Client: How can an antibody grip a surface that mixes exposed hydrophobic side chains, an open strand edge and charges of both signs? The target is the bacterial RNA-binding protein KhpA.

Target sequence: MKELLHYIVEFLVDSPKEIQITEVKGEGTLILELAVKPDDIGKVIGREGQTVRAIRTILNAASGNTGKRVVLEILE

Starting antibody Fv, numbered sequentially along each chain: VH: QVQLVQSGAEVKKPGSSVKVSCKVSGGNVKYFAVNWVRQAPGQGLEWMGRISLSYGTTNYAQKFQGRVTITADESTSTAYMELSSLRSEDTAVYYCARAPLTYGFAIWGQGTMVTVSS VL: DIQMTQSPSSLSASVGDRVTITCQASQDIFDFLNWYQHKPGKAPNLLISDADLLHTGVPSRFSGSGSGTHFTFTISSLQPEDIATYYCQHNLDYERVTFGQGTKLEIK

The two are predicted to dock like this:
């Protein structure tokens, strides 16, 4: 999950070397904490949140084999 | 575990200012945003503004623009909310809260009662 | 400038009842809607994030649904400790967050 998120975000941001992703495992959930440069936050969220909603959909579809629900949190 | 610990209750005169602190302890304080929310007696929750501790960027609710100043000291991991030109209707409990983007406010300070009276 | 309107403003119900509260947004907020429980003398407590995602440690009798402009919060079987005021809140525009006016829930 972490690697998938990193690949997606790499193509969205201007400063891919500033991408930081932390996994936090919970009961039945996997929390992905994403940090990017401030100027790149809007690129990850997208207009009316459309980009971040697409990312959540992909991550949850891909997590079907793990049985865990993926939670995406964007840090600032 | 992340905790938000706020400064103590205050009693203020109309026309003065109050500065409430919110110290962040535990967890990943490096990428932390603090939101300020108040509740006056008999009223609902009211968002006042936010600051990103790491980046120092701020946003204010329009109602409080010009009267509120939200700051942070990254070295002490502390956010501050200062409200100026106090009126009796500013009597409220003031909360700080942490939220990442795209998630709710999961972690709250204990609240600070500010009473504005003559 | 997104306004959040809750219904009802207050309600009274018996232990074991199904309770439903609604929240209406003045514009499409997709699923960027959160629900909080607030008891006197305590900080607000996050129950549901992203319209339907139950926060860790929250009892399963709480649930949320909806998207767009119309959202529903449900307590499947009301318990005595659920006496509180409940708030919806959008975070679509994280730079200008708005809470609903609240719904006061009492037990008969």

Consultant: It has to cover the greasy patches while finding partners for the polar groups. All structures here are computed, and each change in binding reflects how a model rates the predicted interface, not a measurement.

Client: What happens with heavy-chain Tyr55 to Glu and Tyr103 to Val? These tyrosines rest against the target's Pro38 and Val71, respectively.

Consultant: A large predicted loss, with no reliable placement of the antibody. Nonpolar contact may suffer at either site, but the pairing hides which matters.

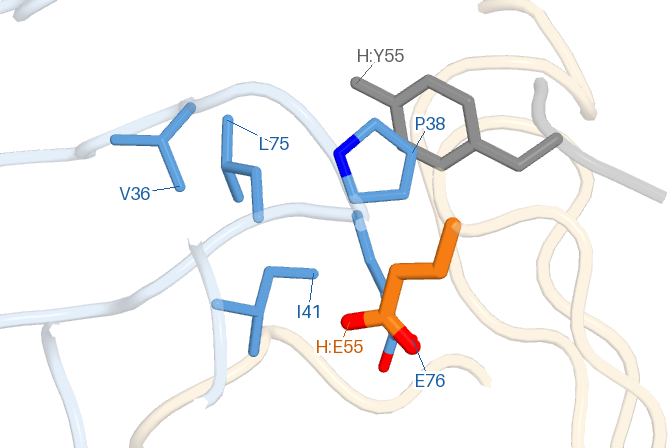
Heavy-chain Tyr55 to Glu, overlaid on the earlier pose near target Pro38 and Ile41, with the old side chain gray, the new one orange and target residues blue. Each close-up shows one of several predicted models, with close polar atoms joined by dashes; only those that persist from model to model count as bonds in the text.

Client: And heavy-chain Tyr31 to Phe with Tyr55 to Phe? Tyr31 lies against the target's Ala35 and Leu75, Tyr55 against Pro38.

Consultant: Predicted binding is reduced, and the pose is uncertain. Only hydroxyls are removed, and the starting contacts don't explain the cost.

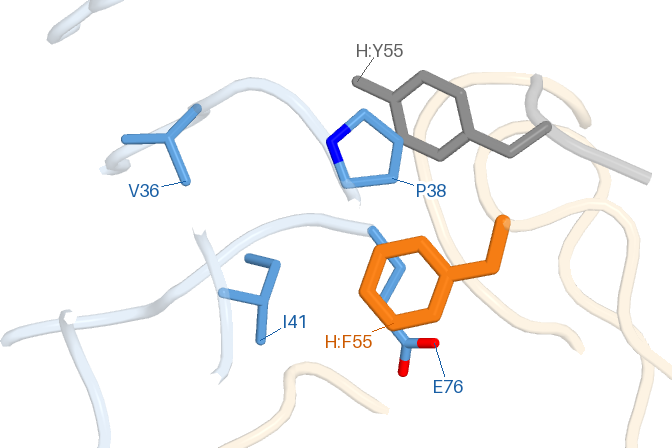
Heavy-chain Tyr55 to Phe near target Pro38 and Ile41.

Client: Light-chain Phe32, in CDR-L1, covers the target's Gly49 and Arg53. What about Phe32 to His?

Consultant: It underperforms badly in silico and has no dependable pose. A smaller, more polar ring probably covers this patch poorly.

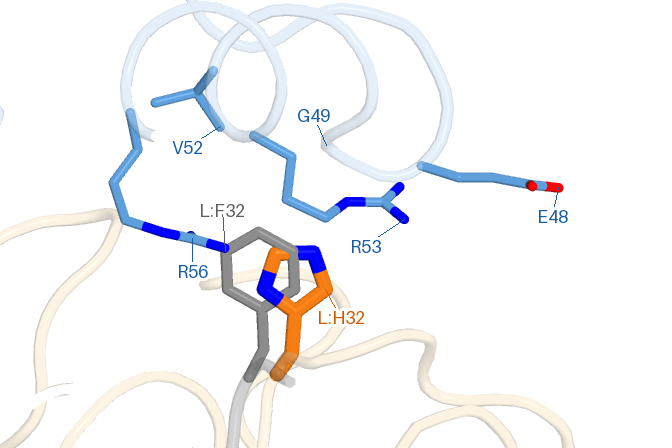
Light-chain Phe32 to His near target Gly49, Val52 and Arg53.

Client: Suppose we combine heavy-chain Tyr55 to Ile, at target Pro38, with Arg98 to Ile, where the arginine grazes target Leu75?

Consultant: Predicted binding is much weaker, with no trustworthy pose. Arginine at this position often supports CDR-H3, so the loop's shape could suffer, though neither substitution is isolated.

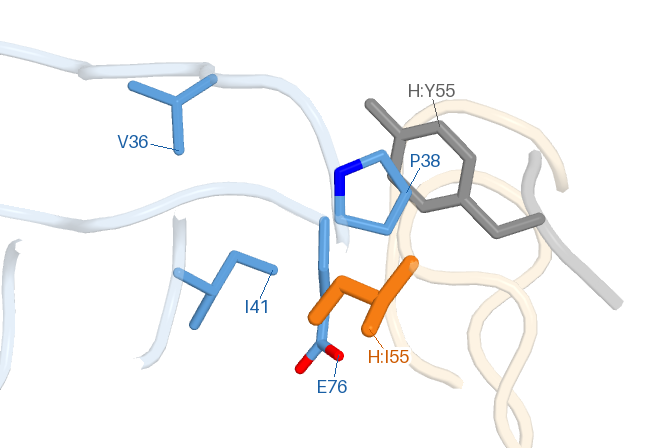
Heavy-chain Tyr55 to Ile, overlaid on the earlier pose near target Pro38 and Ile41.

Client: Light-chain Asp50, in CDR-L2, forms a salt bridge with target Arg56. How does Asp50 to Glu fare?

Consultant: Predicted binding is improved, making this the best design so far. Glu50 lies against Arg56 and bridges both it and Arg69. The extra methylene likely lets one carboxylate reach both arginines.

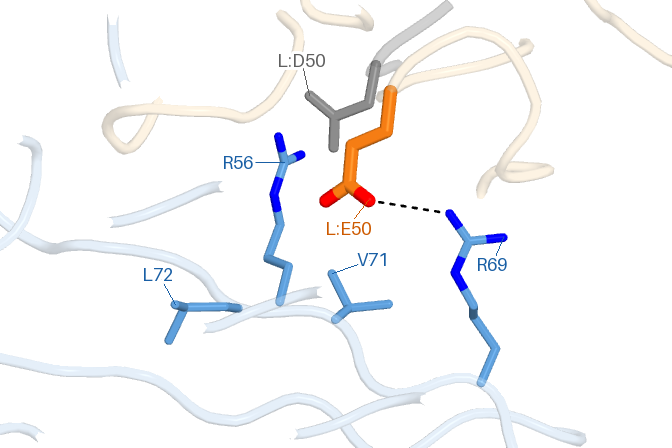
Light-chain Asp50 to Glu beside target Arg56 and Arg69.

Client: Building on that, what about heavy-chain Leu101 to Trp? This CDR-H3 leucine touches the target's Ile45, Ile74 and Glu76, and pairs backbone to backbone with Ile74.

Consultant: That gives a predicted loss. Trp keeps those contacts, reaches Ile41 and hydrogen-bonds to Glu76, so the contacts don't account for it. Its bulk may strain the fit.

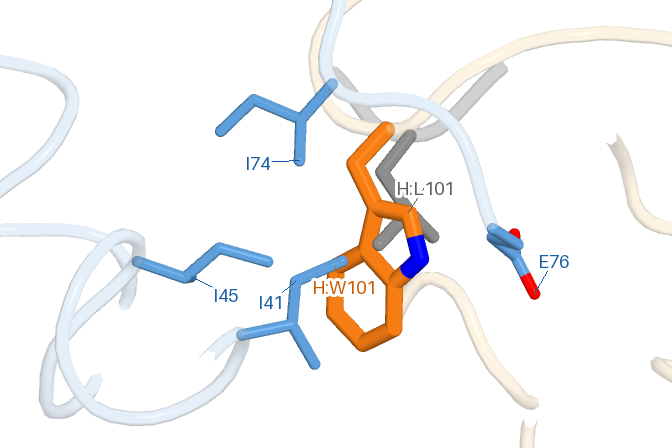
Heavy-chain Leu101 to Trp among target Ile41, Ile45, Ile74 and Glu76.

Client: Heavy-chain Ser52, in CDR-H2, nestles against target Glu76 and hydrogen-bonds to it, backbone included. What does Ser52 to Met do?

Consultant: Predicted binding falls sharply, and no convincing pose emerges. Methionine lacks the hydroxyl and probably crowds the target's terminal residue.

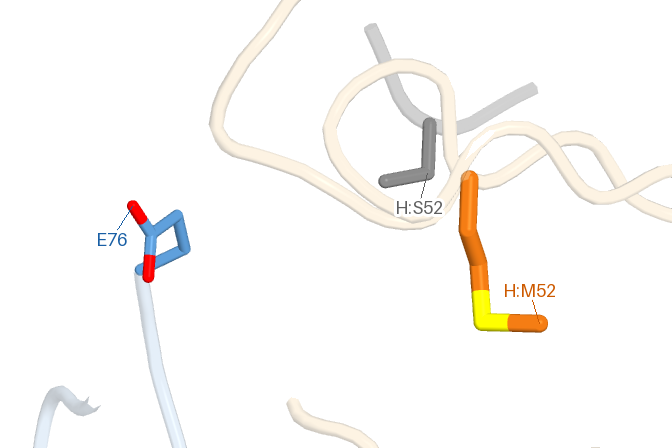
Heavy-chain Ser52 to Met beside target Glu76.

Client: And heavy-chain Ala33 to His? That CDR-H1 alanine also touches target Glu76.

Consultant: The predicted loss is large, and the model cannot place the antibody reliably. A ring may not fit where a methyl sits.

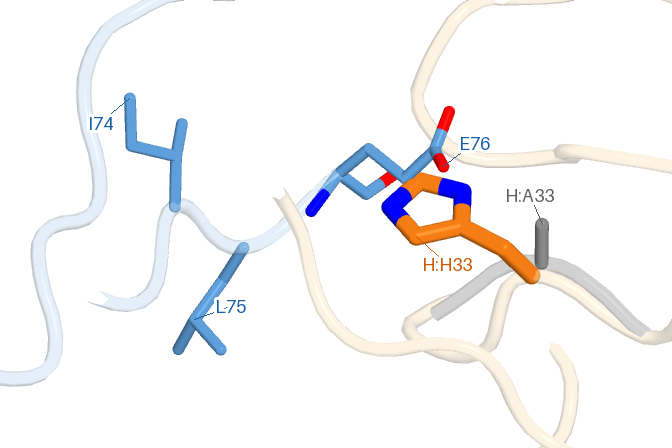
Heavy-chain Ala33 to His, overlaid on the earlier pose near target Leu75 and Glu76.

Client: What about heavy-chain Leu101 to Ile with light-chain Phe30 to Tyr? The leucine meets the target's Ile45, Ile74 and Glu76; the phenylalanine meets Glu48 and Arg53.

Consultant: The pair outperforms in silico and becomes the best design so far. Ile101 preserves leucine's contacts and backbone bond, while Tyr30 stays against Arg53 and hydrogen-bonds to Glu48. That bond is a plausible cause, but either substitution could contribute.

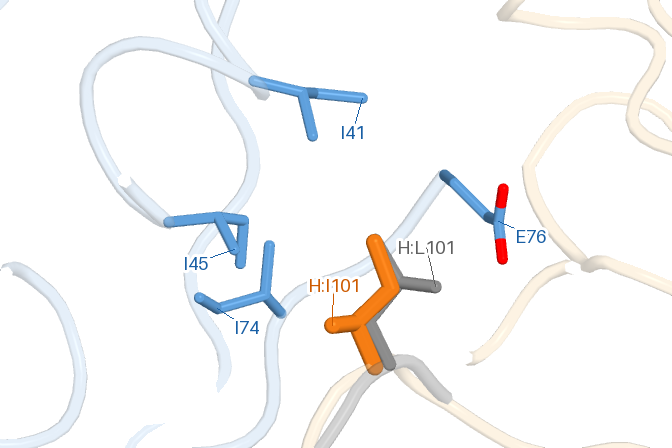
Heavy-chain Leu101 to Ile among target Ile45, Ile74 and Glu76.

Client: From there, take heavy-chain Tyr55 to Ser and light-chain Glu50 to Asp. Tyr55 now touches the target's Pro38 and Ile41, while Glu50 bridges Arg56 and Arg69.

Consultant: Predicted binding is essentially unchanged, so neither is kept. Ser55 only brushes Glu76, Asp50 bridges Arg56 alone, and heavy-chain Ser52 loses a hydrogen bond to Glu76. Since Glu is favored over Asp in isolation, the serine may be compensating.

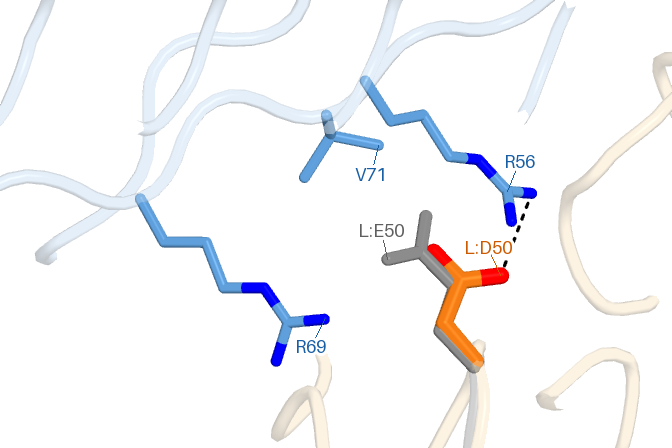
Light-chain Glu50 to Asp near target Arg56 and Arg69.

Client: How about light-chain Tyr30 to Trp with Asp31 to Thr? Tyr30 engages the target's Glu48 and Arg53, and Asp31 salt-bridges Arg56.

Consultant: Predicted binding is far weaker, leaving the pose unresolved. Losing the hydroxyl, the negative charge or both could be responsible.

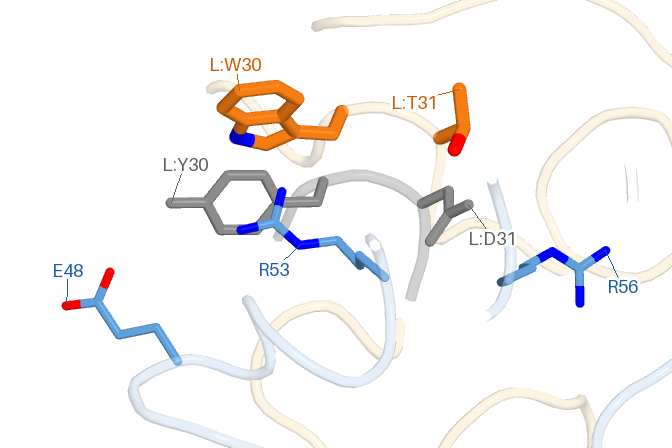
Light-chain Tyr30 to Trp and Asp31 to Thr near target Glu48, Arg53 and Arg56.

Client: Heavy-chain Ile101 sits against the target's Ile45, Ile74 and Glu76. What follows from Ile101 to Arg?

Consultant: A steep predicted loss. Arg keeps the backbone bond, reaches Ile41 and salt-bridges Glu76, but gives up packing against Ile74, and heavy-chain Ser52 no longer nestles against Glu76. Placing a charge among isoleucines probably costs more than the bridge returns.

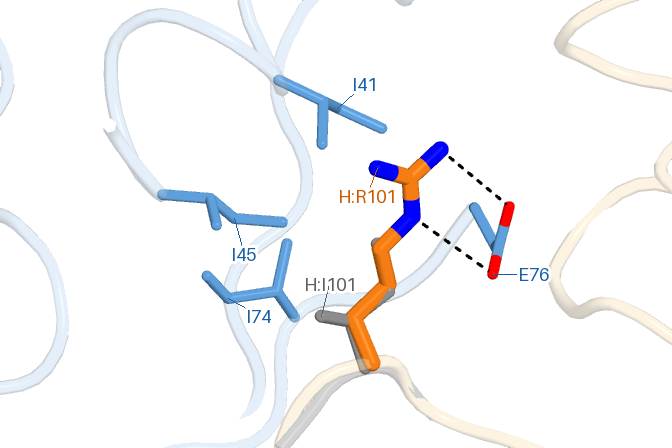
Heavy-chain Ile101 to Arg among target Ile41, Ile45, Ile74 and Glu76.

Client: And heavy-chain Ile101 to Val, in that same patch, with light-chain Asp31 to Ile, at the salt bridge to target Arg56?

Consultant: This underperforms by a wide margin in silico. Val101 keeps its contacts and adds Ile41, while Ile31 meets Gly49 and Arg53 instead of Arg56. The pose shifts: despite some new contacts, heavy-chain Thr102 leaves Val52 and Leu72, and Tyr103 leaves Val71. The missing bridge may allow that slide, though valine could share responsibility.

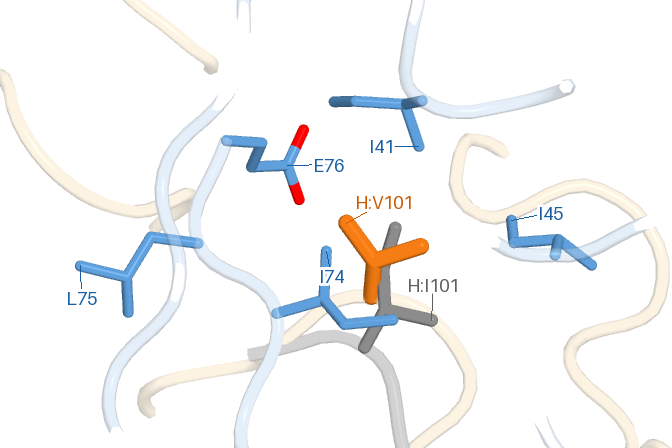
Heavy-chain Ile101 to Val among target Ile41, Ile45, Ile74 and Glu76.

Client: What about heavy-chain Phe32 to Leu with Pro100 to Leu? Phe32 skims target Glu76, and Pro100 rests on Glu73.

Consultant: Predicted binding stays about level, so the pair is not adopted. Leu32 still skims Glu76, and Leu100 adds Leu75 to its Glu73 contact. Heavy-chain Ser52 loses some hold on Glu76, perhaps cancelling any benefit.

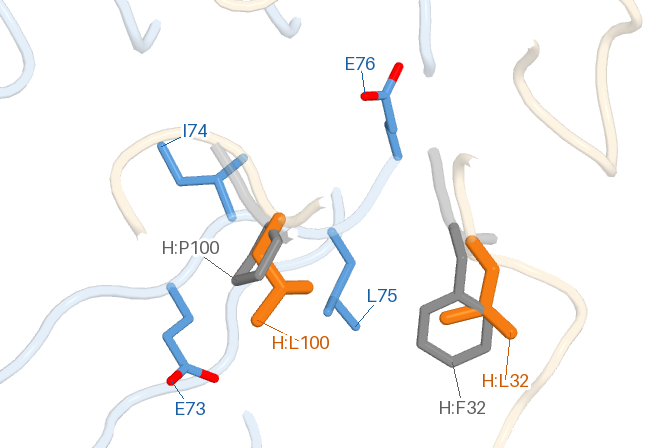
Heavy-chain Pro100 to Leu and Phe32 to Leu near target Glu73, Leu75 and Glu76.

Client: Consider heavy-chain Tyr55 to Trp with light-chain Phe32 to Trp. The tyrosine touches the target's Pro38 and Ile41, the phenylalanine Arg53.

Consultant: Predicted binding is greatly reduced. Both rings retain those partners, Trp32 adds Val52, and light-chain Tyr94 gains Ile45, but heavy-chain Ser52 again loosens from Glu76. Bulk may disturb the fit, although the contacts hardly explain so large a drop.

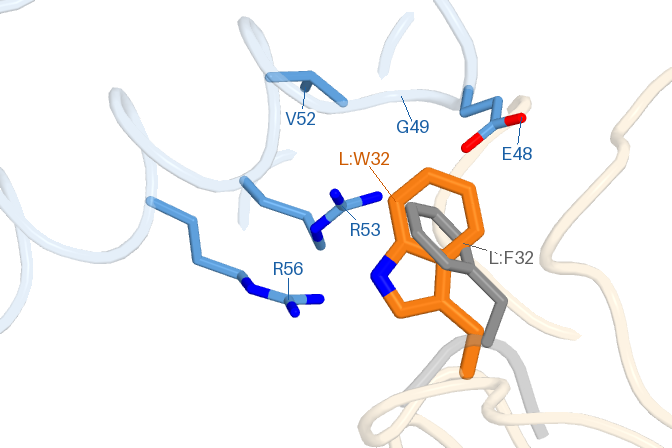
Light-chain Phe32 to Trp near target Val52 and Arg53.

Client: And heavy-chain Tyr55 to Ser, at the target's Pro38 and Ile41, with light-chain Glu95 to Lys? Glu95, in CDR-L3, has no consistent target contact.

Consultant: A predicted gain, giving a new best design so far. Ser55 touches Pro38, and Lys95 has no steady partner. Heavy-chain Tyr31 gains Glu76 and light-chain Tyr94 gains Ile45, while heavy-chain Ser52 loses a hydrogen bond and light-chain Glu50 packs less against Arg56. The smaller residue may let the loops settle, or the charge reversal may act indirectly.

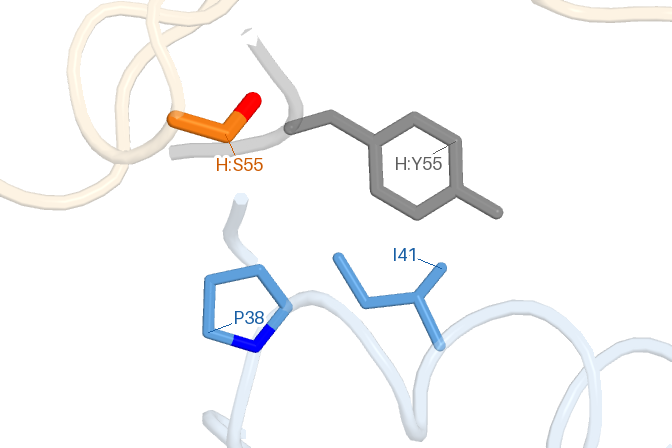
Heavy-chain Tyr55 to Ser near target Pro38 and Ile41.

Client: On that design, what about light-chain Phe32 to His with Asp93 to Gln? Phe32 covers the target's Val52 and Arg53; Asp93 has no regular partner.

Consultant: Predicted binding is much weaker. His32 trades that packing for a hydrogen bond to Arg53, Gln93 finds no steady contact, and light-chain Glu50 loses its Arg69 bridge. Histidine's earlier solo loss makes it the likelier cause.

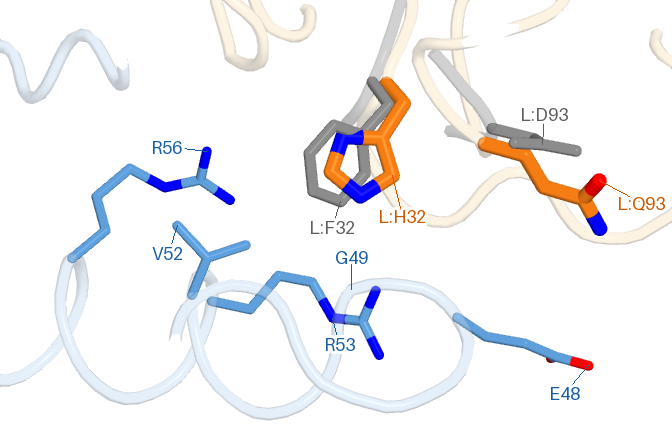
Light-chain Phe32 to His and Asp93 to Gln near target Val52 and Arg53.

Client: Which design comes out best overall?

Consultant: The one carrying heavy-chain Tyr55 to Ser and Leu101 to Ile, with light-chain Phe30 to Tyr, Asp50 to Glu and Glu95 to Lys. Its interface is confidently modelled, and predicted binding is far stronger than at the start.

Final sequence: VH: QVQLVQSGAEVKKPGSSVKVSCKVSGGNVKYFAVNWVRQAPGQGLEWMGRISLSSGTTNYAQKFQGRVTITADESTSTAYMELSSLRSEDTAVYYCARAPITYGFAIWGQGTMVTVSS VL: DIQMTQSPSSLSASVGDRVTITCQASQDIYDFLNWYQHKPGKAPNLLISEADLLHTGVPSRFSGSGSGTHFTFTISSLQPEDIATYYCQHNLDYKRVTFGQGTKLEIK

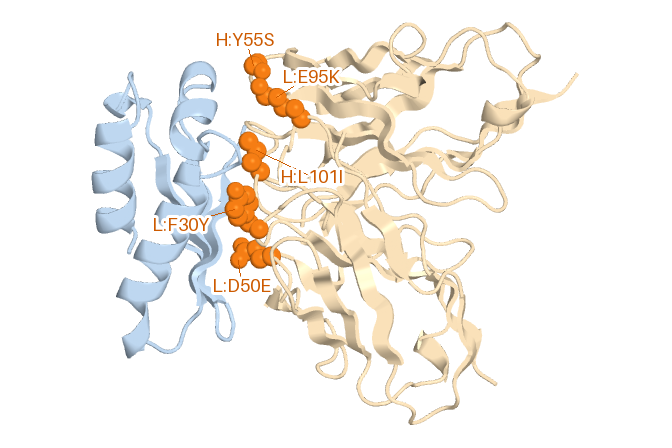
The final complex, with the target pale blue, the binder pale orange and side chains that differ from the start as orange spheres.

Client: So what does this target want from a binder?

Consultant: The predictions favor acids facing its Arg56 and Arg69: light-chain Asp31, Asp52 and a Glu50 long enough to reach both. Around its Glu48, Val52 and Arg53, they favor light-chain Tyr30 and Phe32.

Along the target's strand edge, heavy-chain residue 101 pairs with the Ile74 backbone and suits a medium aliphatic side chain such as Ile, while Thr102 bonds to the Leu72 backbone and Tyr103 covers Val71. Target Glu76 is held by heavy-chain Arg50 and Tyr31 together with the small Ala33, Ser52 and Ser54. Heavy-chain position 55 can be as small as serine.

Avoid bulk at heavy-chain 33 and 52, Trp or Arg at heavy-chain 101, and His at light-chain 32. Be wary of removing light-chain Asp31, although it is only replaced in pairs. Extra contacts alone do not ensure a predicted gain.